# A helical minibinder against a Paenibacillus YorD domain protein

The binder covered a helix, the following loop and a pair of strands on the target, a bacteriophage SP-beta YorD domain-containing protein from Paenibacillus. This surface offered a largely hydrophobic centre, exposed backbone and a few charged side chains around the rim. All structures and outcomes here were computed from predicted interfaces, and none was measured.

Target sequence: MNVAEVIIHLYPQANPLLDFIVQDDSDGNGPYIAQWNLEAAQPTEKELLAAWKAMQPTPESQIANAKRSKTAELNAACNAAILAGFTSNVLGVNHTYDFVYEAQTNLNTMLNAIIADLVSEPIIWKASKKLQPHTIDQFKTLFTDSLTHKTTNINKYWELKMTVESANSMEGVASISW

Starting binder: SKEEEAEFQAFEKFLAANAGILDDEMTALLMWNFHLKAKTKESLYKAVYYIRKGLDPEDQKDAFETIAKAG

Computed backbone of the complex, before any changes:
Amino acid sequence: MNVAEVIIHLYPQANPLLDFIVQDDSDGNGPYIAQWNLEAAQPTEKELLAAWKAMQPTPESQIANAKRSKTAELNAACNAAILAGFTSNVLGVNHTYDFVYEAQTNLNTMLNAIIADLVSEPIIWKASKKLQPHTIDQFKTLFTDSLTHKTTNINKYWELKMTVESANSMEGVASISW
Amino acid sequence: SKEEEAEFQAFEKFLAANAGILDDEMTALLMWNFHLKAKTKESLYKAVYYIRKGLDPEDQKDAFETIAKAG
């Protein structure tokens, strides 16, 4: 039991340098309150043990915390997969396309320029790190492929998240991965 | 012509409206693609300027070769 930690839990405004002293005499009896300077009543050993026990994670709270941590991990993996780029065959063979946040914005901006009739074919865009001509129909299909890439990853995240929420053990939560 | 000038002004307004999100590379691509539509001396000059400013040397080479082929 960490007695100082329990005291700060019970009295969050206490100053551990001034308001109490916790000592351990190394006699096997463990830590105790050697000095108490707060106006509140000094907690008894029974009260300290009860508070310490209540501060310990329950199996239910441990599983809940693991679920939150795993969900955050899966969300981060989903975002990384979206940002890693996508594959499209709009040019007749598979090419990879950037999909970092700036690339997503740039795809939207070029599509808007096409819709506003400010540009014409060929639409010059990087495919596999090299600028290549696209028809307007190819670029519109490329944009649809980018949305499919995003939604496919988001759907995978939601399926894994539901699996996490349904798990009943620490091992069940830990076994779920991207 | 009046039509060419109106088209260029519409494009310039589009760039201004999006200035907060455009980097030099994207501006270069937009100017290049606008030139492929407008095909004026002014649009060519601006495309060349922005290609030099915004694209990596390898991409600049590809861009200038493509412009030279177009005529």

The binder had 71 residues, so every position numbered above 100 below belongs to the target. Its second helix crossed the centre of the site, with the first helix beside target Leu118 and the fourth beside target Leu131. Each mutant was built on and compared with the reference, the best design up to that point.

## The second helix and the centre of the site

Phe34Tyr with Lys37Leu ranked far worse than the starting design. Lys37 had lain along the target loop from Asp117 to Ser120, which Phe34 only grazed. A branched leucine may have suited that partly polar loop poorly, but the mutant could not be placed reliably, and the two effects were not separated.

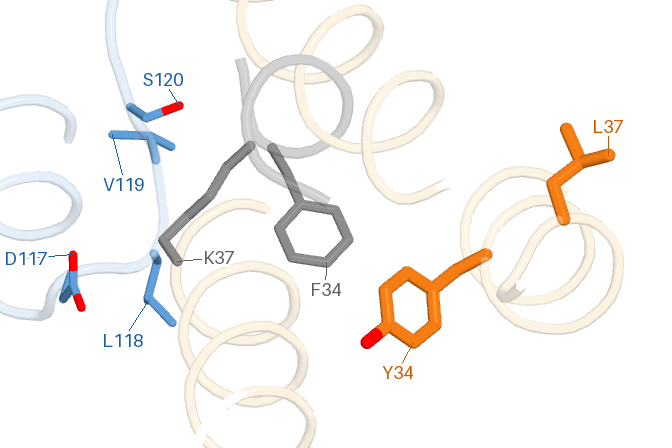
Lys37Leu and Phe34Tyr, overlaid on the earlier pose, with old side chains in gray, new ones in orange and target Asp117 to Ser120 in blue. Here and below, any dashes link polar atoms that lie close in one sampled model; the text follows the consensus of the predictions, so the two can differ.

Leu22Ala with Leu30Glu was predicted to impair binding severely. Leu30 had rested on target Met110, while Leu22 hardly reached Thr109. No dependable pose emerged, though burying a carboxylate against methionine would plausibly be costly.

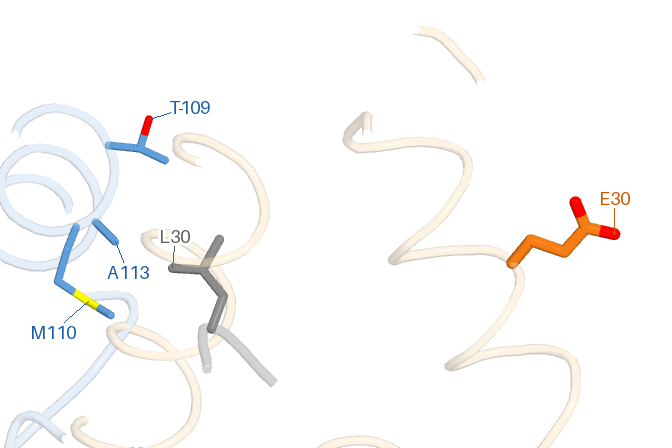
Leu30Glu, overlaid on the earlier pose beside target Thr109, Met110 and Ala113.

Asn33Phe with Phe34Tyr underperformed in silico. Asn33 had sat against target Val119, Ile123 and Ile124 and hydrogen-bonded to the Ile124 backbone. A phenyl ring cannot make that bond, a possible explanation, although the mutant's placement was uncertain.

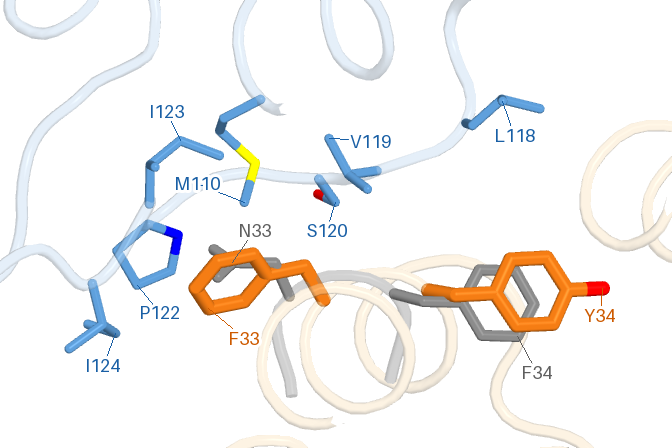
Asn33Phe and Phe34Tyr near target Met110, Val119, Ile123 and Ile124.

## Along the target strands and helix

Ala70Phe ranked better and became the reference. Alanine, near the end of the fourth helix, had made no consistent contact, whereas phenylalanine reached target Pro122. Aromatic rings stack well on proline, which probably extended the hydrophobic interface. Binder Asn33 also gained contact with Met110, and Lys37 a hydrogen bond to the Asp117 backbone.

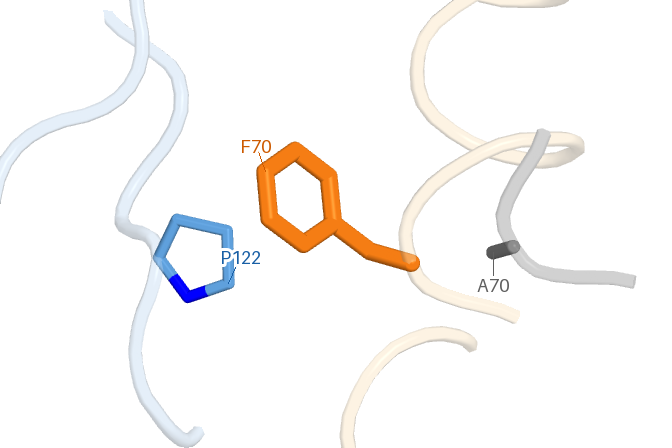
Ala70Phe beside target Pro122.

Tyr45Glu with Thr66Ala outperformed that reference in silico by a wide margin, and both were kept. Position 45, in the third helix, had no persistent target contact in either form. Position 66 moved from target Ile124 to Gln132 and Pro133. Meanwhile binder Asn33 gained hydrogen bonds to the Ser120 backbone, and Trp32 drew back from Ile124 and Leu131. The smaller alanine may have let the binder settle differently, but neither mutation was tested alone.

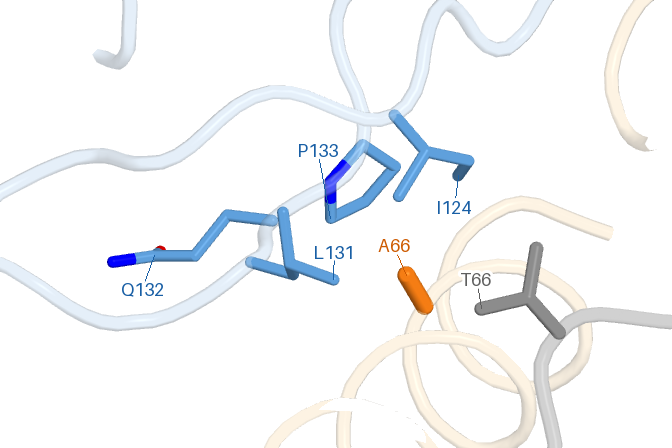
Thr66Ala, with the old binder overlaid on the new pose, near target Ile124, Leu131, Gln132 and Pro133.

Asp23Ser with Trp32Leu was predicted to improve binding further, and the pair was carried forward. Ser23, in the loop before the second helix, hydrogen-bonded to target Glu102, which an aspartate would tend to repel. Leu32 nestled against Ile124, which the bulkier tryptophan had only brushed. Either could have contributed.

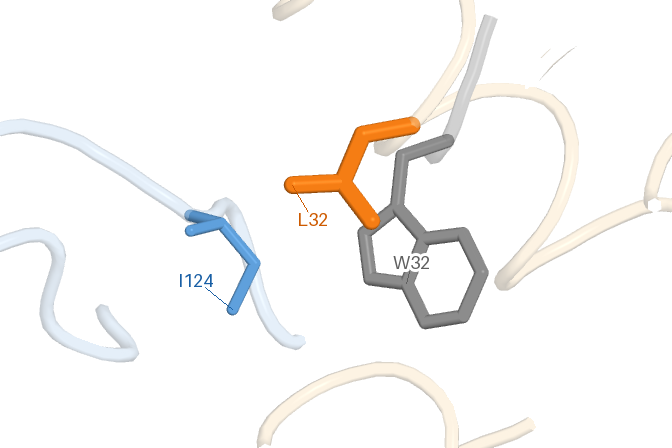
Trp32Leu beside target Ile124.

Met26Phe with Asp62Gln left the ranking essentially unchanged. Phenylalanine kept methionine's target neighbours, Asn106, Thr109, Met110 and Trp125, suggesting room for either hydrophobic side chain. In the fourth helix, Gln62 gave up the salt bridge to target Lys130 but retained the hydrogen bond to the Leu131 backbone.

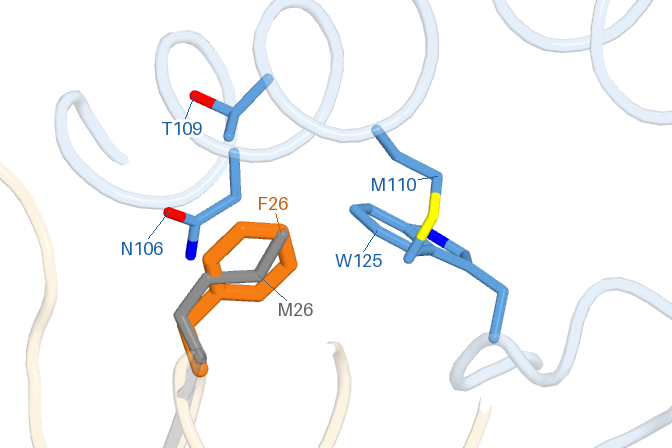
Met26Phe among target Asn106, Thr109, Met110 and Trp125.

## The rim at target Lys130

Ile21Ser with Asp62Lys ranked about level with the reference. Serine loosened the binder loop's contact with target Thr105. Lys62 still touched Leu131 but lost both the salt bridge and the backbone hydrogen bond, so those probably exposed interactions seemed to count for little.

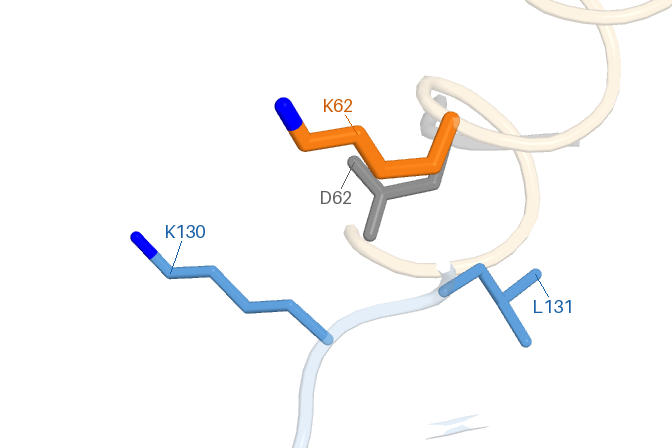
Asp62Lys beside target Lys130 and Leu131.

Ile21Gln with Asp62Glu made no appreciable difference to predicted binding. Glutamine stayed against target Thr105. The longer glutamate kept the bond to the Leu131 backbone but, despite its charge, formed no salt bridge with Lys130.

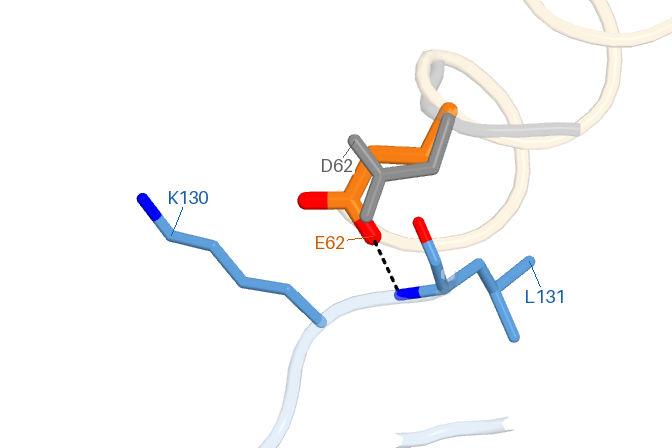
Asp62Glu beside target Lys130 and Leu131.

## Around target Ile124

Leu30Thr with Leu36Asn ranked worse. In the reference these second-helix leucines covered target Met110 and Ile124, respectively. Thr30 scarcely reached Met110, and Asn36 exchanged its packing for hydrogen bonds with Ser120 and the Pro122 backbone. The new polar contacts apparently did not repay the lost hydrophobic burial.

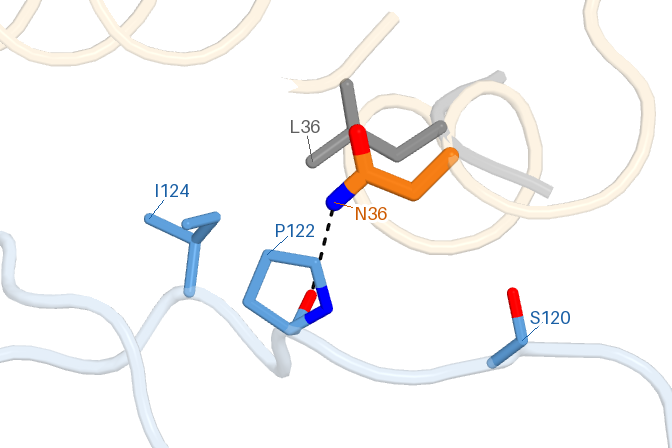
Leu36Asn near target Ser120, Pro122 and Ile124.

Ala66Ile performed much like the reference in silico. Ala66 by then lay against target Ile124, and isoleucine reached Leu131 as well. However, binder Leu29 and Asp59 lost their contacts with Leu131, so the extra bulk seemed merely to redistribute the packing.

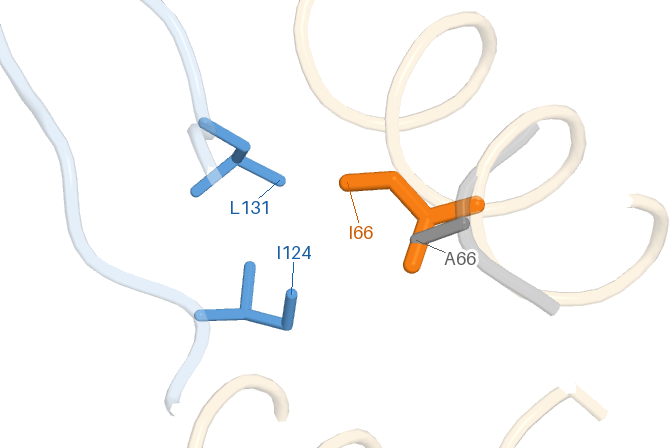
Ala66Ile beside target Ile124 and Leu131.

## The flanking loops and target Leu131

With Phe34Tyr and Asp59Arg, the ranking held steady. Tyr34 remained at the fringe of target Leu118 and Val119. Arg59 traded a salt bridge with Lys126 for packing on Lys126 and Lys129 and a hydrogen bond to the Lys129 backbone, which may have offset the charge reversal.

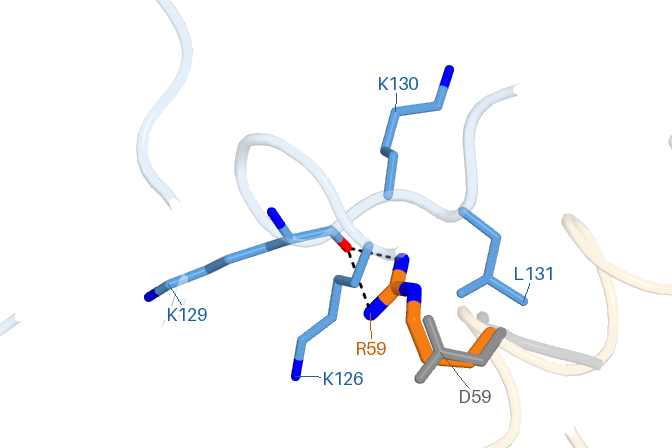
Asp59Arg near target Lys126, Lys129, Lys130 and Leu131.

Ser1Gly with Phe34His was predicted to leave binding about the same. The binder's first residue had no lasting target contact either way. His34 added a hydrogen bond to the Leu118 backbone, perhaps worth little more than the bond to water it would replace.

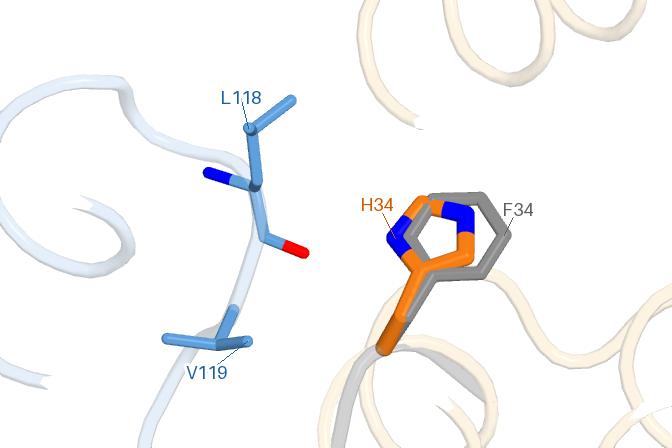
Phe34His beside target Leu118 and Val119.

Asp62Glu with Ala63Phe ranked alongside the reference. Glu62 again lacked the salt bridge. Phe63 leaned on target Leu131, which alanine had hardly reached, but binder Leu29 and Asp59 lost contact with it, suggesting that one partner had simply replaced others.

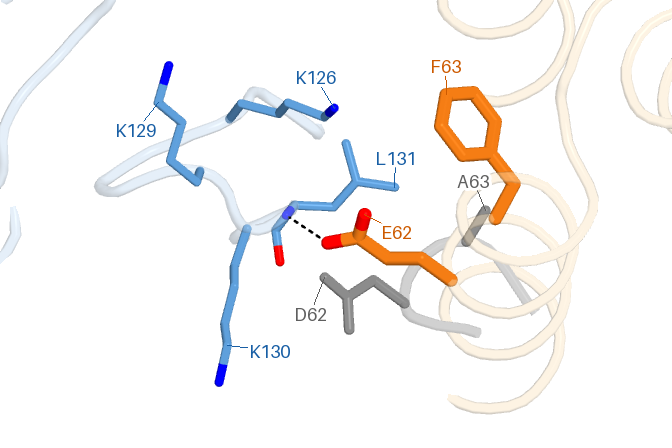
Asp62Glu and Ala63Phe near target Lys126, Lys129, Lys130 and Leu131.

## The backbone edges of the strands

Asn33Leu ranked far worse. Leucine touched the same target residues, Met110, Val119 and Ile124, but could not hydrogen-bond to the Ile124 backbone. Elsewhere, binder Ser23 lost its bond to Glu102 and Leu32 came off Ile124. Because leucine and asparagine are similar in size and shape, this single mutation pointed to the amide as the important feature, probably because it satisfied backbone that the binder shielded from water.

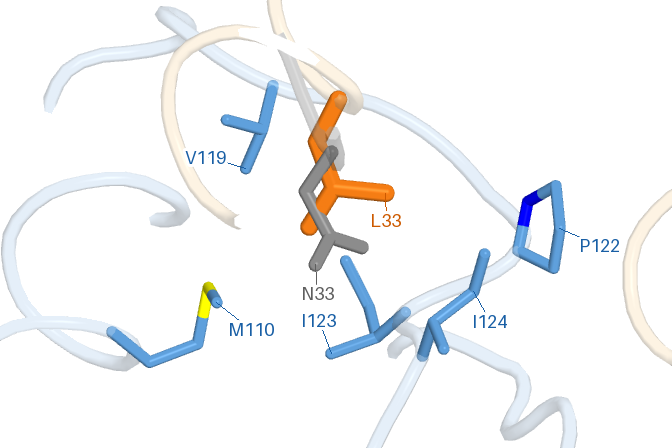
Asn33Leu among target Met110, Val119, Pro122, Ile123 and Ile124.

Asp62Gln alone was roughly neutral for predicted binding. Glutamine preserved the packing on target Lys130 and Leu131 and the backbone hydrogen bond, giving the cleanest indication that the salt bridge was dispensable.

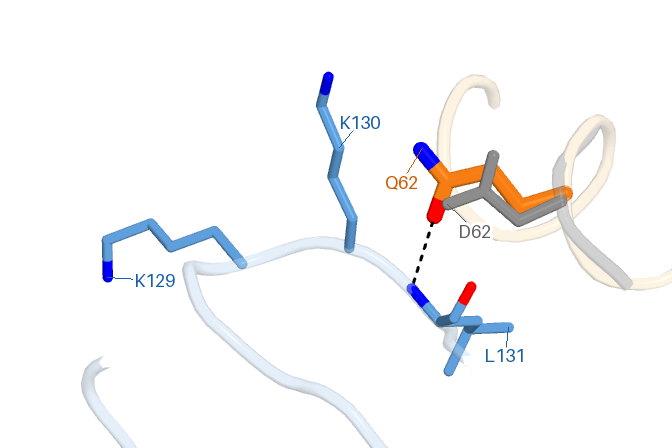
Asp62Gln near target Lys129, Lys130 and Leu131.

Phe11Tyr with Asp62Arg underperformed the reference in silico. Tyr11, in the first helix, stayed on target Leu118, although binder Lys37 lost its packing there. Arg62 lost the salt bridge and its hold on Leu131, and brought a positive charge close to Lys130. Repulsion may have contributed, but lysine had been tolerated at 62, so charge alone was an incomplete explanation and the tyrosine hydroxyl could not be excluded.

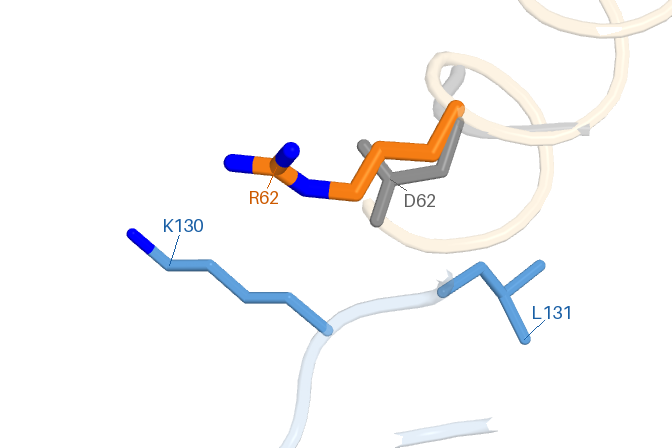
Asp62Arg beside target Lys130 and Leu131.

## The interface as a whole

The best design carried Asp23Ser, Trp32Leu, Tyr45Glu, Thr66Ala and Ala70Phe. It ranked far better than the start, and its interface was predicted with confidence.

Final binder: SKEEEAEFQAFEKFLAANAGILSDEMTALLMLNFHLKAKTKESLEKAVYYIRKGLDPEDQKDAFEAIAKFG

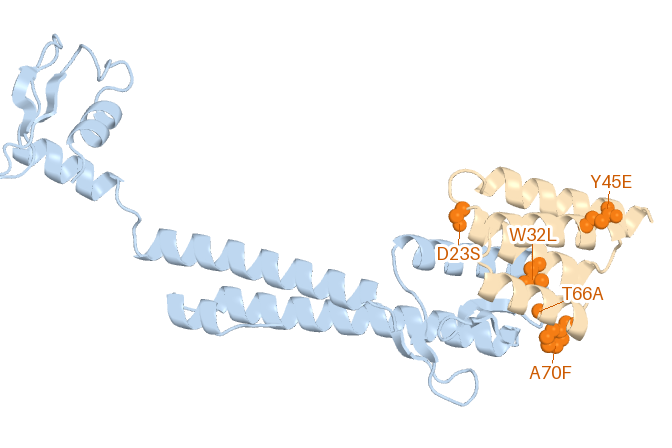
The final complex, with the target in pale blue, the binder in pale orange and side chains that differ from the start as orange spheres.

The predictions favored a hydrophobic second helix surrounding one polar anchor, Asn33, bonded to the backbone of target Ile124. Methionine or phenylalanine at binder position 26 and leucines at 29, 30, 32 and 36 covered target Met110, Ile124, Trp125 and Leu131. Binder Phe11, Phe14 and Lys37 enclosed the region around target Leu118, and an aromatic ring at 70 against Pro122 gave the only gain traced to one mutation. Ser23, Leu32, Glu45 and Ala66 were favored as members of pairs.

Binder positions 21, 34, 59 and 62 accepted varied side chains, and extra bulk at 63 or 66 brought no predicted benefit. The predictions argued most clearly against a hydrophobic replacement for Asn33. On the weaker evidence of paired mutations, they also disfavored polar residues at 30 and 36, leucine at 37, and arginine at 62 together with tyrosine at 11.